Interviewer: The target is a type III toxin-antitoxin system toxin of the ToxN/AbiQ family, from Bacillota.

Target sequence: MKIHLKDNKIALYDIESDYRQYLFQYDFRVNLKLGRRFVGIIVGIEDYTYFIPLTSKPLRKNGKRRNPRTTVEIYNESHEIIAALLINNMIPVPQGVYKRIDINNDKYKDYLNNEYIYLKKQSTREEIERKINNVVNAVFVKKDEFLTSFCCDYLKLQALCDQ

Starting nanobody, numbered sequentially like the target: QVQLQESGGGLVQAGGSLRLSCAASGSSITSYFMGWYRQAPGKQRELVAHSGLLGVTDYADSVKGRFTISRDNAKNTVYLQMNSLKPEDTAVYYCNAVLVDDDGEWTRYWGQGTQVTVSS

This is the structural model for those sequences.
Amino acid sequence: MKIHLKDNKIALYDIESDYRQYLFQYDFRVNLKLGRRFVGIIVGIEDYTYFIPLTSKPLRKNGKRRNPRTTVEIYNESHEIIAALLINNMIPVPQGVYKRIDINNDKYKDYLNNEYIYLKKQSTREEIERKINNVVNAVFVKKDEFLTSFCCDYLKLQALCDQ
Amino acid sequence: QVQLQESGGGLVQAGGSLRLSCAASGSSITSYFMGWYRQAPGKQRELVAHSGLLGVTDYADSVKGRFTISRDNAKNTVYLQMNSLKPEDTAVYYCNAVLVDDDGEWTRYWGQGTQVTVSS
Repeated sequence: MKIHLKDNKIALYDIESDYRQYLFQYDFRVNLKLGRRFVGIIVGIEDYTYFIPLTSKPLRKNGKRRNPRTTVEIYNESHEIIAALLINNMIPVPQGVYKRIDINNDKYKDYLNNEYIYLKKQSTREEIERKINNVVNAVFVKKDEFLTSFCCDYLKLQALCDQ
Repeated sequence: QVQLQESGGGLVQAGGSLRLSCAASGSSITSYFMGWYRQAPGKQRELVAHSGLLGVTDYADSVKGRFTISRDNAKNTVYLQMNSLKPEDTAVYYCNAVLVDDDGEWTRYWGQGTQVTVSS
């Protein structure tokens, strides 16, 4: 099973809260935070485009590091961690419920630019793709008990996305 | 933190019915994603039914049409009505509550479990 990023350009997106609330009714791992930004990806599982949530809180509330198998850390120019991509919470999204963010006209322009600069790096794109491939293999092929319970239920969400 | 106490398990003949209760204390269940899981000897714990924050329910295929999850917010209690019981429904049944925060982190809470035994 192969996963690759669709489109050579990384972009930030908003996903409609009603759609996220719909998925959440069936999977509590779906992120509901207002204003949550997502990175668009192509999943090698046919016909689905997955989006990965981006959090401005790179550490968990208990102060511990997020799981490195499912997390891509985002750094600013001063090598300070400013955000994280949470691959474990990626969701399939149909056409019509997401919009690309125009960073230059966003009220959080400076913060979003810092994230975007890091996300544009080729090494970041390779890390994202590698970790998604590892997660998808662990959940779908190896049926890893921890990752299957920690990640969203991707097959269930695909079925909900088709509706 | 929520504390969960299951009750209503027992021995029942195949085709019979049982109603499990999960009494919650310490927090209102209205803030939690609630569910029932079961574990038979030698098997992994499996989801039986869940009820989301807005009352949307979902069921494992093996129990659809026979089991019903419900909430009583006034009694702070979740129920599992089990009809047309089969010997393969024999398991320890666990109540589960999940609290999800704004950042997508969650905490699971479990009860101690109640035994259901279905004789043929």

Designer: All structures and binding changes here are computed predictions, not measurements.

Interviewer: In the binder's CDR2, Asp58 rests against the target's Tyr26 and forms a salt bridge with its Lys156. After D58I, how well does this nanobody bind?

Designer: Probably far less well than before. No reliable bound arrangement emerges. Isoleucine cannot pair with lysine's positive charge, which may be the problem.

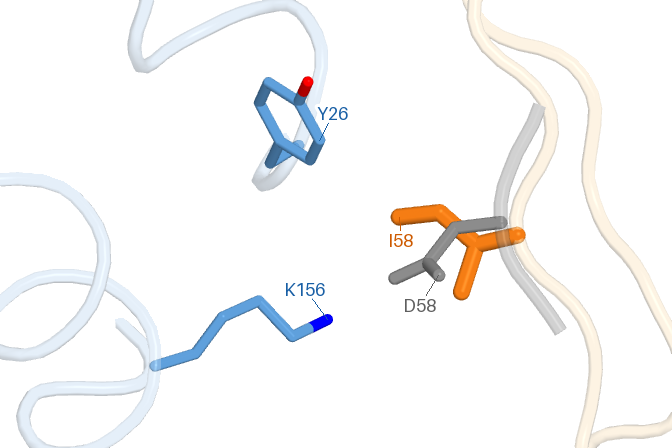
D58I beside Tyr26 and Lys156, with the old side chain gray, the new one orange and target residues blue. Dashes in these pictures mark polar contacts in a single prediction; the text follows the consensus of the predictions, so the two can differ.

Interviewer: Val98, in the binder's CDR3, touches the target's Phe28. Does V98L tend to improve or spoil binding?

Designer: It is predicted to spoil it badly, leaving the binder's placement uncertain. Leucine is also hydrophobic but reaches farther, so the space beside Phe28 may be tight.

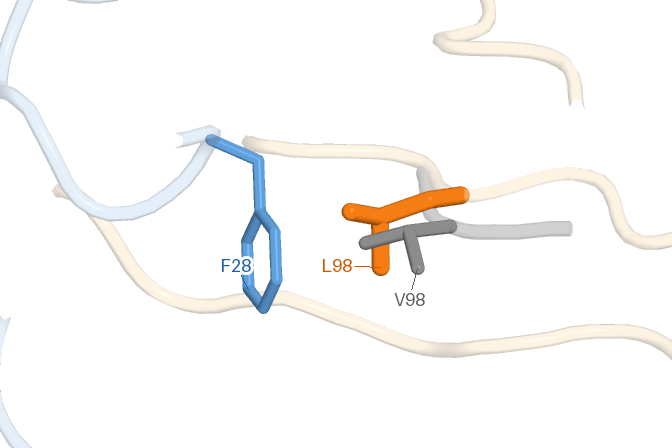
V98L beside the target's Phe28.

Interviewer: The binder's Thr57, in CDR2, only grazes the target's Tyr26. If T57I were made, would binding suffer?

Designer: Yes, it is expected to suffer. Isoleucine makes no consistent contact with the target, but threonine had little to lose, so the contacts don't explain the drop.

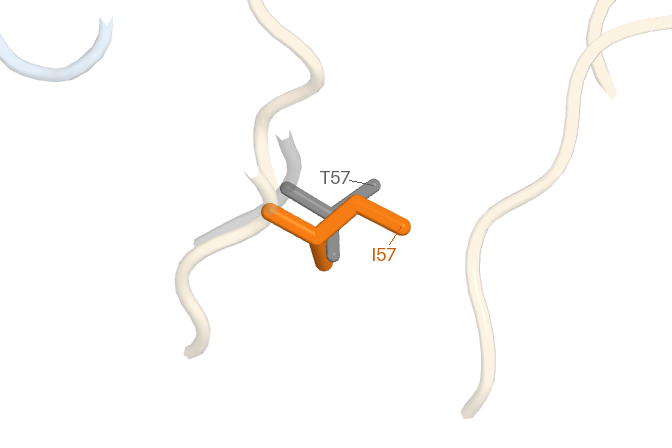
T57I, with no target residue close enough to draw.

Interviewer: Back to the binder's Asp58, next to the target's Tyr26 and Lys156. What is the impact of D58H?

Designer: Predicted binding strength decreases sharply, with no dependable model of the complex. Histidine is polar but usually uncharged, so polarity alone seems a poor substitute for the salt bridge.

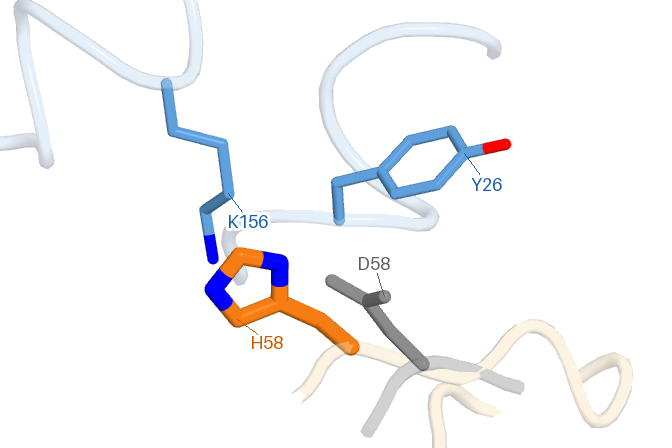
D58H with the target's Tyr26 and Lys156.

Interviewer: Gly52, in the binder's CDR2, just brushes the target's Gln25. What's the verdict on G52L?

Designer: Strongly unfavourable, with much weaker predicted binding and no settled position on the target. A branched side chain probably needs more room than this spot offers.

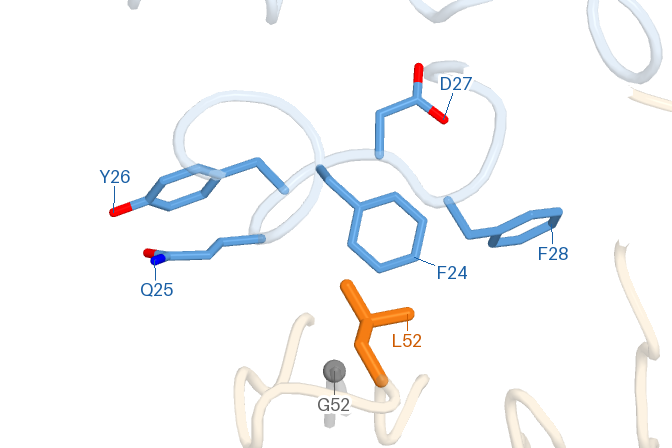
G52L near the target's stretch from Phe24 to Phe28.

Interviewer: Its neighbour Leu53 lies against the target's Phe24. How does L53F compare in affinity with the best design so far?

Designer: It falls short in the prediction. Phenylalanine still meets Phe24 but finds no additional partner. The contacts give no clear cause, though the rigid ring may fit less comfortably.

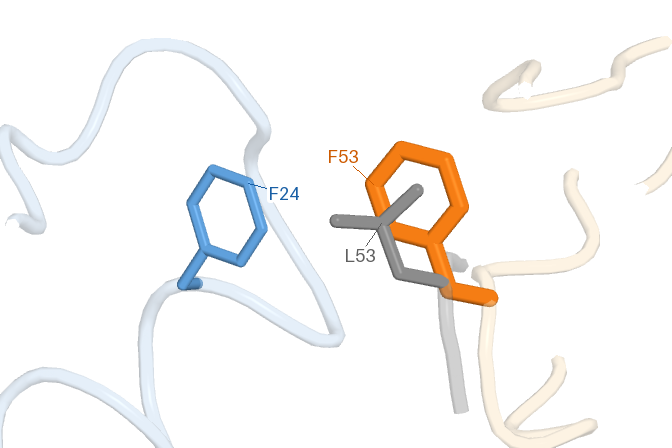
L53F beside the target's Phe24.

Interviewer: The binder still has Asp58 touching the target's Tyr26 and pairing with Lys156. After D58P, how well does it bind?

Designer: Probably much less well, and no convincing complex forms. Proline constrains the backbone, but what it shares with isoleucine and histidine is the missing negative charge, which points again to the Lys156 salt bridge.

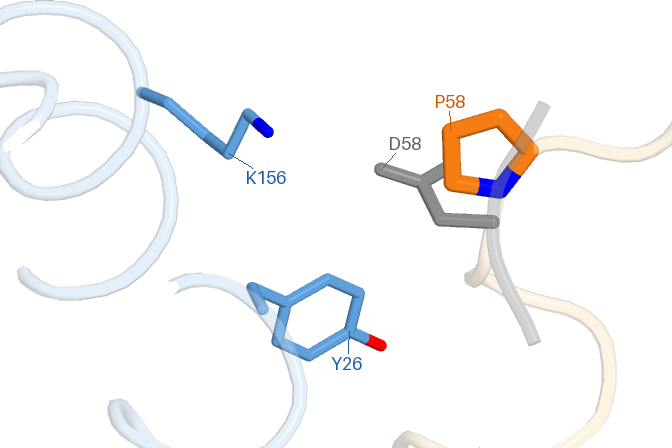
D58P with the target's Tyr26 and Lys156.

Interviewer: Phe33, in the binder's CDR1, contacts the target's Gln25, Tyr26 and Phe28. Does F33S help or harm binding?

Designer: It does severe harm to predicted binding, and the docking becomes unreliable. Small, polar serine presumably cannot cover this aromatic patch as a phenyl ring does.

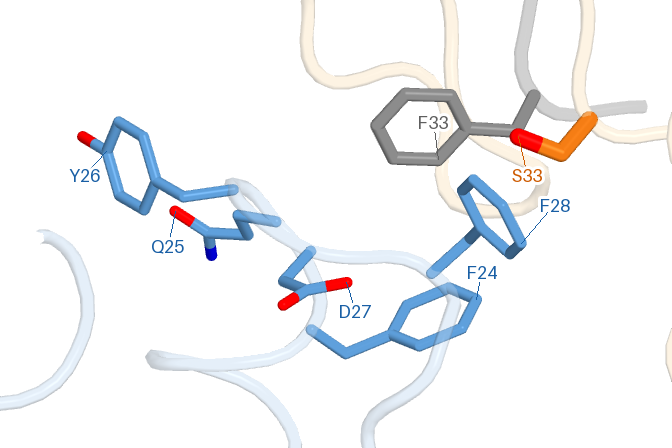
F33S near the target's stretch from Phe24 to Phe28.

Interviewer: Return to the binder's Thr57, at the fringe of the target's Tyr26. Would binding suffer with T57R?

Designer: No, it is expected to hold roughly steady, and the change isn't kept. Arginine finds no lasting partner on the target, and the binder's Asp101 stops packing against the target's Lys61. Perhaps this position tolerates polar side chains better than isoleucine.

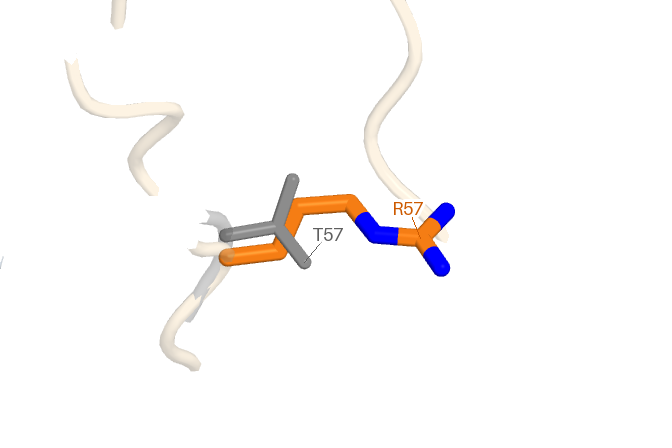
T57R, with no target residue near enough to show.

Interviewer: In CDR3, the binder's Glu105 touches the target's Arg60 and Lys61, hydrogen-bonds to the Lys61 backbone and forms a salt bridge with Arg66. What does E105H do?

Designer: Predicted binding strength decreases. Histidine makes only a hydrogen bond to Arg66, and the binder's Asp101 loses its packing against Lys61. This positively charged target loop likely prefers an acid.

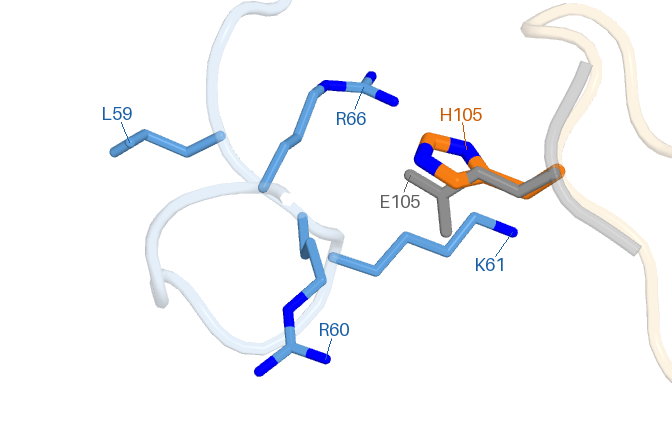
E105H with the target's Leu59, Arg60, Lys61 and Arg66.

Interviewer: What's the verdict on G52A, at the binder glycine that skims the target's Gln25?

Designer: Favourable: predicted binding improves, making this the best design so far. Alanine nestles against Gln25, and the binder's His50 gains a hydrogen bond to the Gln25 backbone, although Glu105 loses touch with the target's Arg60. A methyl group seems to fill a gap too small for leucine.

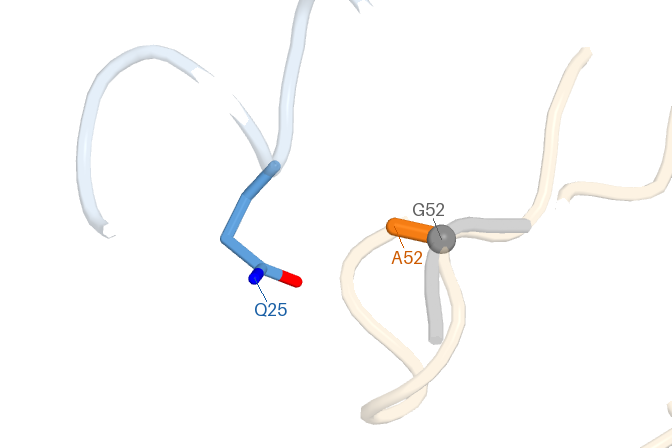
G52A beside the target's Gln25.

Interviewer: With Ala52 carried forward, the binder's Leu53 still meets the target's Phe24. How does L53F compare with the best design so far?

Designer: Its predicted affinity falls short again. The ring contacts Phe24 and the binder's Glu105 regains the target's Arg60, but Asp103 loses its salt bridge to the target's Lys33. Leucine does better in both backgrounds, possibly because of its shape.

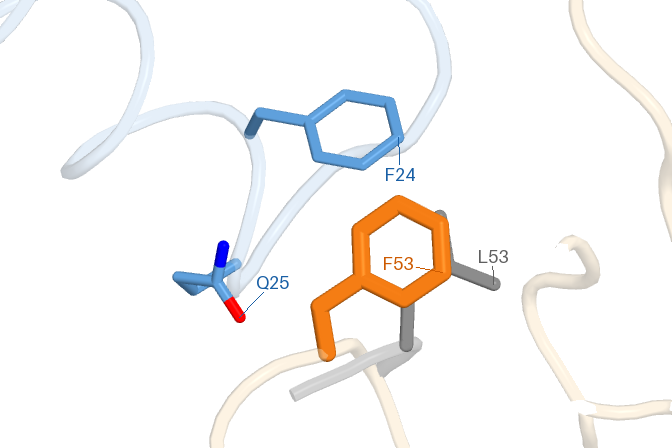
L53F with the target's Phe24 and Gln25.

Interviewer: The binder's Ala52 sits against the target's Gln25. After A52W, how well does it bind?

Designer: Probably far less well, with no trustworthy placement. Tryptophan, like leucine, likely crowds the target here and keeps CDR2 from seating.

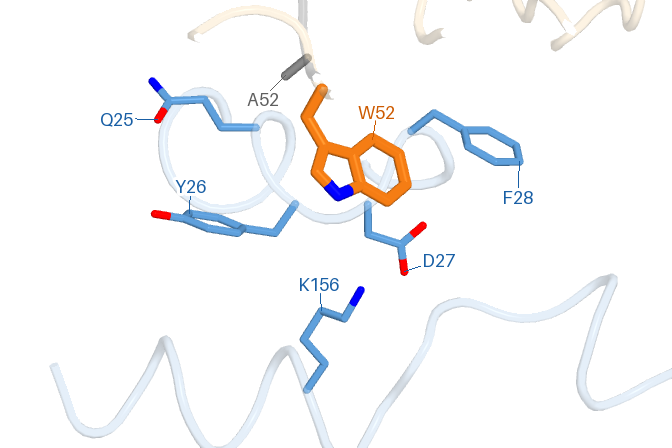
A52W with the target's Gln25, Tyr26, Asp27, Phe28 and Lys156.

Interviewer: Gly104, in the binder's CDR3, makes only glancing contact with the target's Asn31. Does G104Y tend to improve or spoil binding?

Designer: It is predicted to improve it, and joins Ala52 in the best design so far. Tyrosine lies against the target's Asn31, Phe38, Pro53, Leu86 and Asn89. The binder's Asp101 and Asp103 gain backbone hydrogen bonds to the target's Asn31 and Arg66 respectively, and Glu105 touches Arg60 again. The ring apparently fills a partly hydrophobic pocket and steadies the loop.

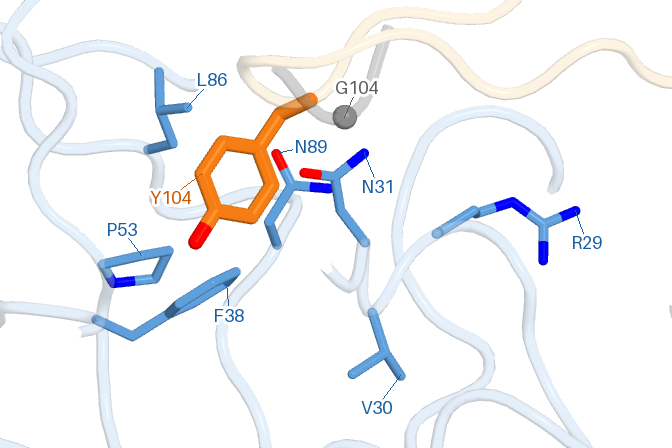
G104Y among target residues including Asn31, Phe38, Pro53, Leu86 and Asn89.

Interviewer: If that tyrosine, spanning the pocket from the target's Asn31 to Phe38 and Pro53, were replaced through Y104N, would binding suffer?

Designer: Yes, predicted binding would suffer. Asparagine hydrogen-bonds to Asn31 and still touches Leu86 and Asn89, but no longer reaches Phe38 or Pro53. The backbone hydrogen bonds from the binder's Asp101 and Asp103 also disappear. A new polar bond seems not to repay the loss of the ring.

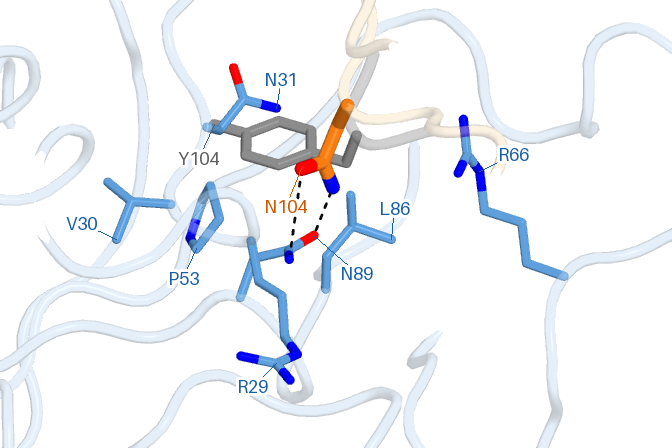
Y104N among target residues including Asn31, Pro53, Arg66, Leu86 and Asn89.

Interviewer: The binder's Arg108, in CDR3, leans on the target's Phe28 and lies near its Arg29, another positive charge. What is the impact of R108E?

Designer: Predicted binding strength increases, so the change is kept. Glutamate hardly contacts Phe28, while the binder's framework residue Gln44 gains a hydrogen bond to the backbone of the target's Lys143. No salt bridge to Arg29 appears, so the likely benefit is relief from charge repulsion.

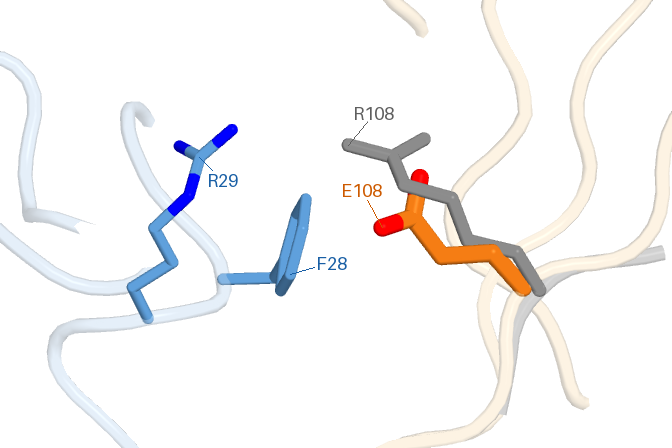
R108E with the target's Phe28 and Arg29.

Interviewer: Which design is best overall?

Designer: The one carrying G52A, G104Y and R108E. It is predicted to bind far better than the starting nanobody, with a confidently modelled interface.

Final sequence: QVQLQESGGGLVQAGGSLRLSCAASGSSITSYFMGWYRQAPGKQRELVAHSALLGVTDYADSVKGRFTISRDNAKNTVYLQMNSLKPEDTAVYYCNAVLVDDDYEWTEYWGQGTQVTVSS

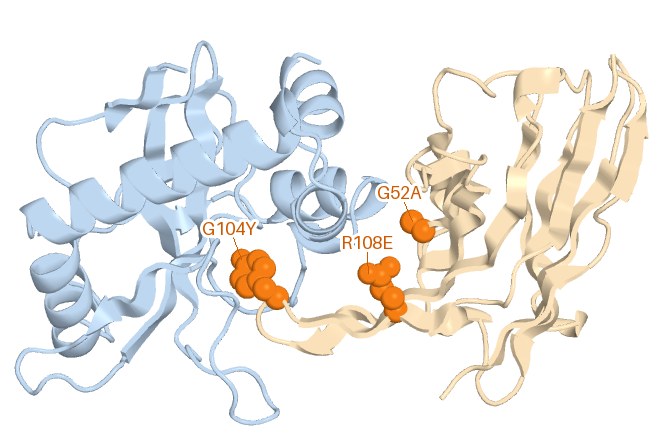
The final complex, with the target pale blue, the binder pale orange and the side chains that differ from the start as orange spheres.

Interviewer: What does this target want from a binder?

Designer: The predictions favor close-fitting cover for the target's Phe24, Gln25, Tyr26 and Phe28. On the binder, that means a ring at Phe33, compact Val98 and tiny Ala52, with leucine preferred to phenylalanine at 53. His50, Leu54, Val56, Val100 and Trp106 also contact this patch, though no trial changes them. At 104, the predictions favor a tyrosine that reaches the target's Phe38 and Pro53.

They also favor acids facing the target's positive charges: Asp58 for Lys156, and Glu105 for the loop bearing Arg60 and Lys61. The binder's untested Asp101, Asp102 and Asp103 add modelled salt bridges to the target's Lys61, Lys33, Arg36 and Lys57. Near the target's Arg29, glutamate is preferred to arginine at 108.

The changes to avoid, by these predictions, are removing the acid at 58 or 105, adding bulk at 52 or 98, trading the rings at 33 or 104 for small polar side chains, and placing isoleucine at 57.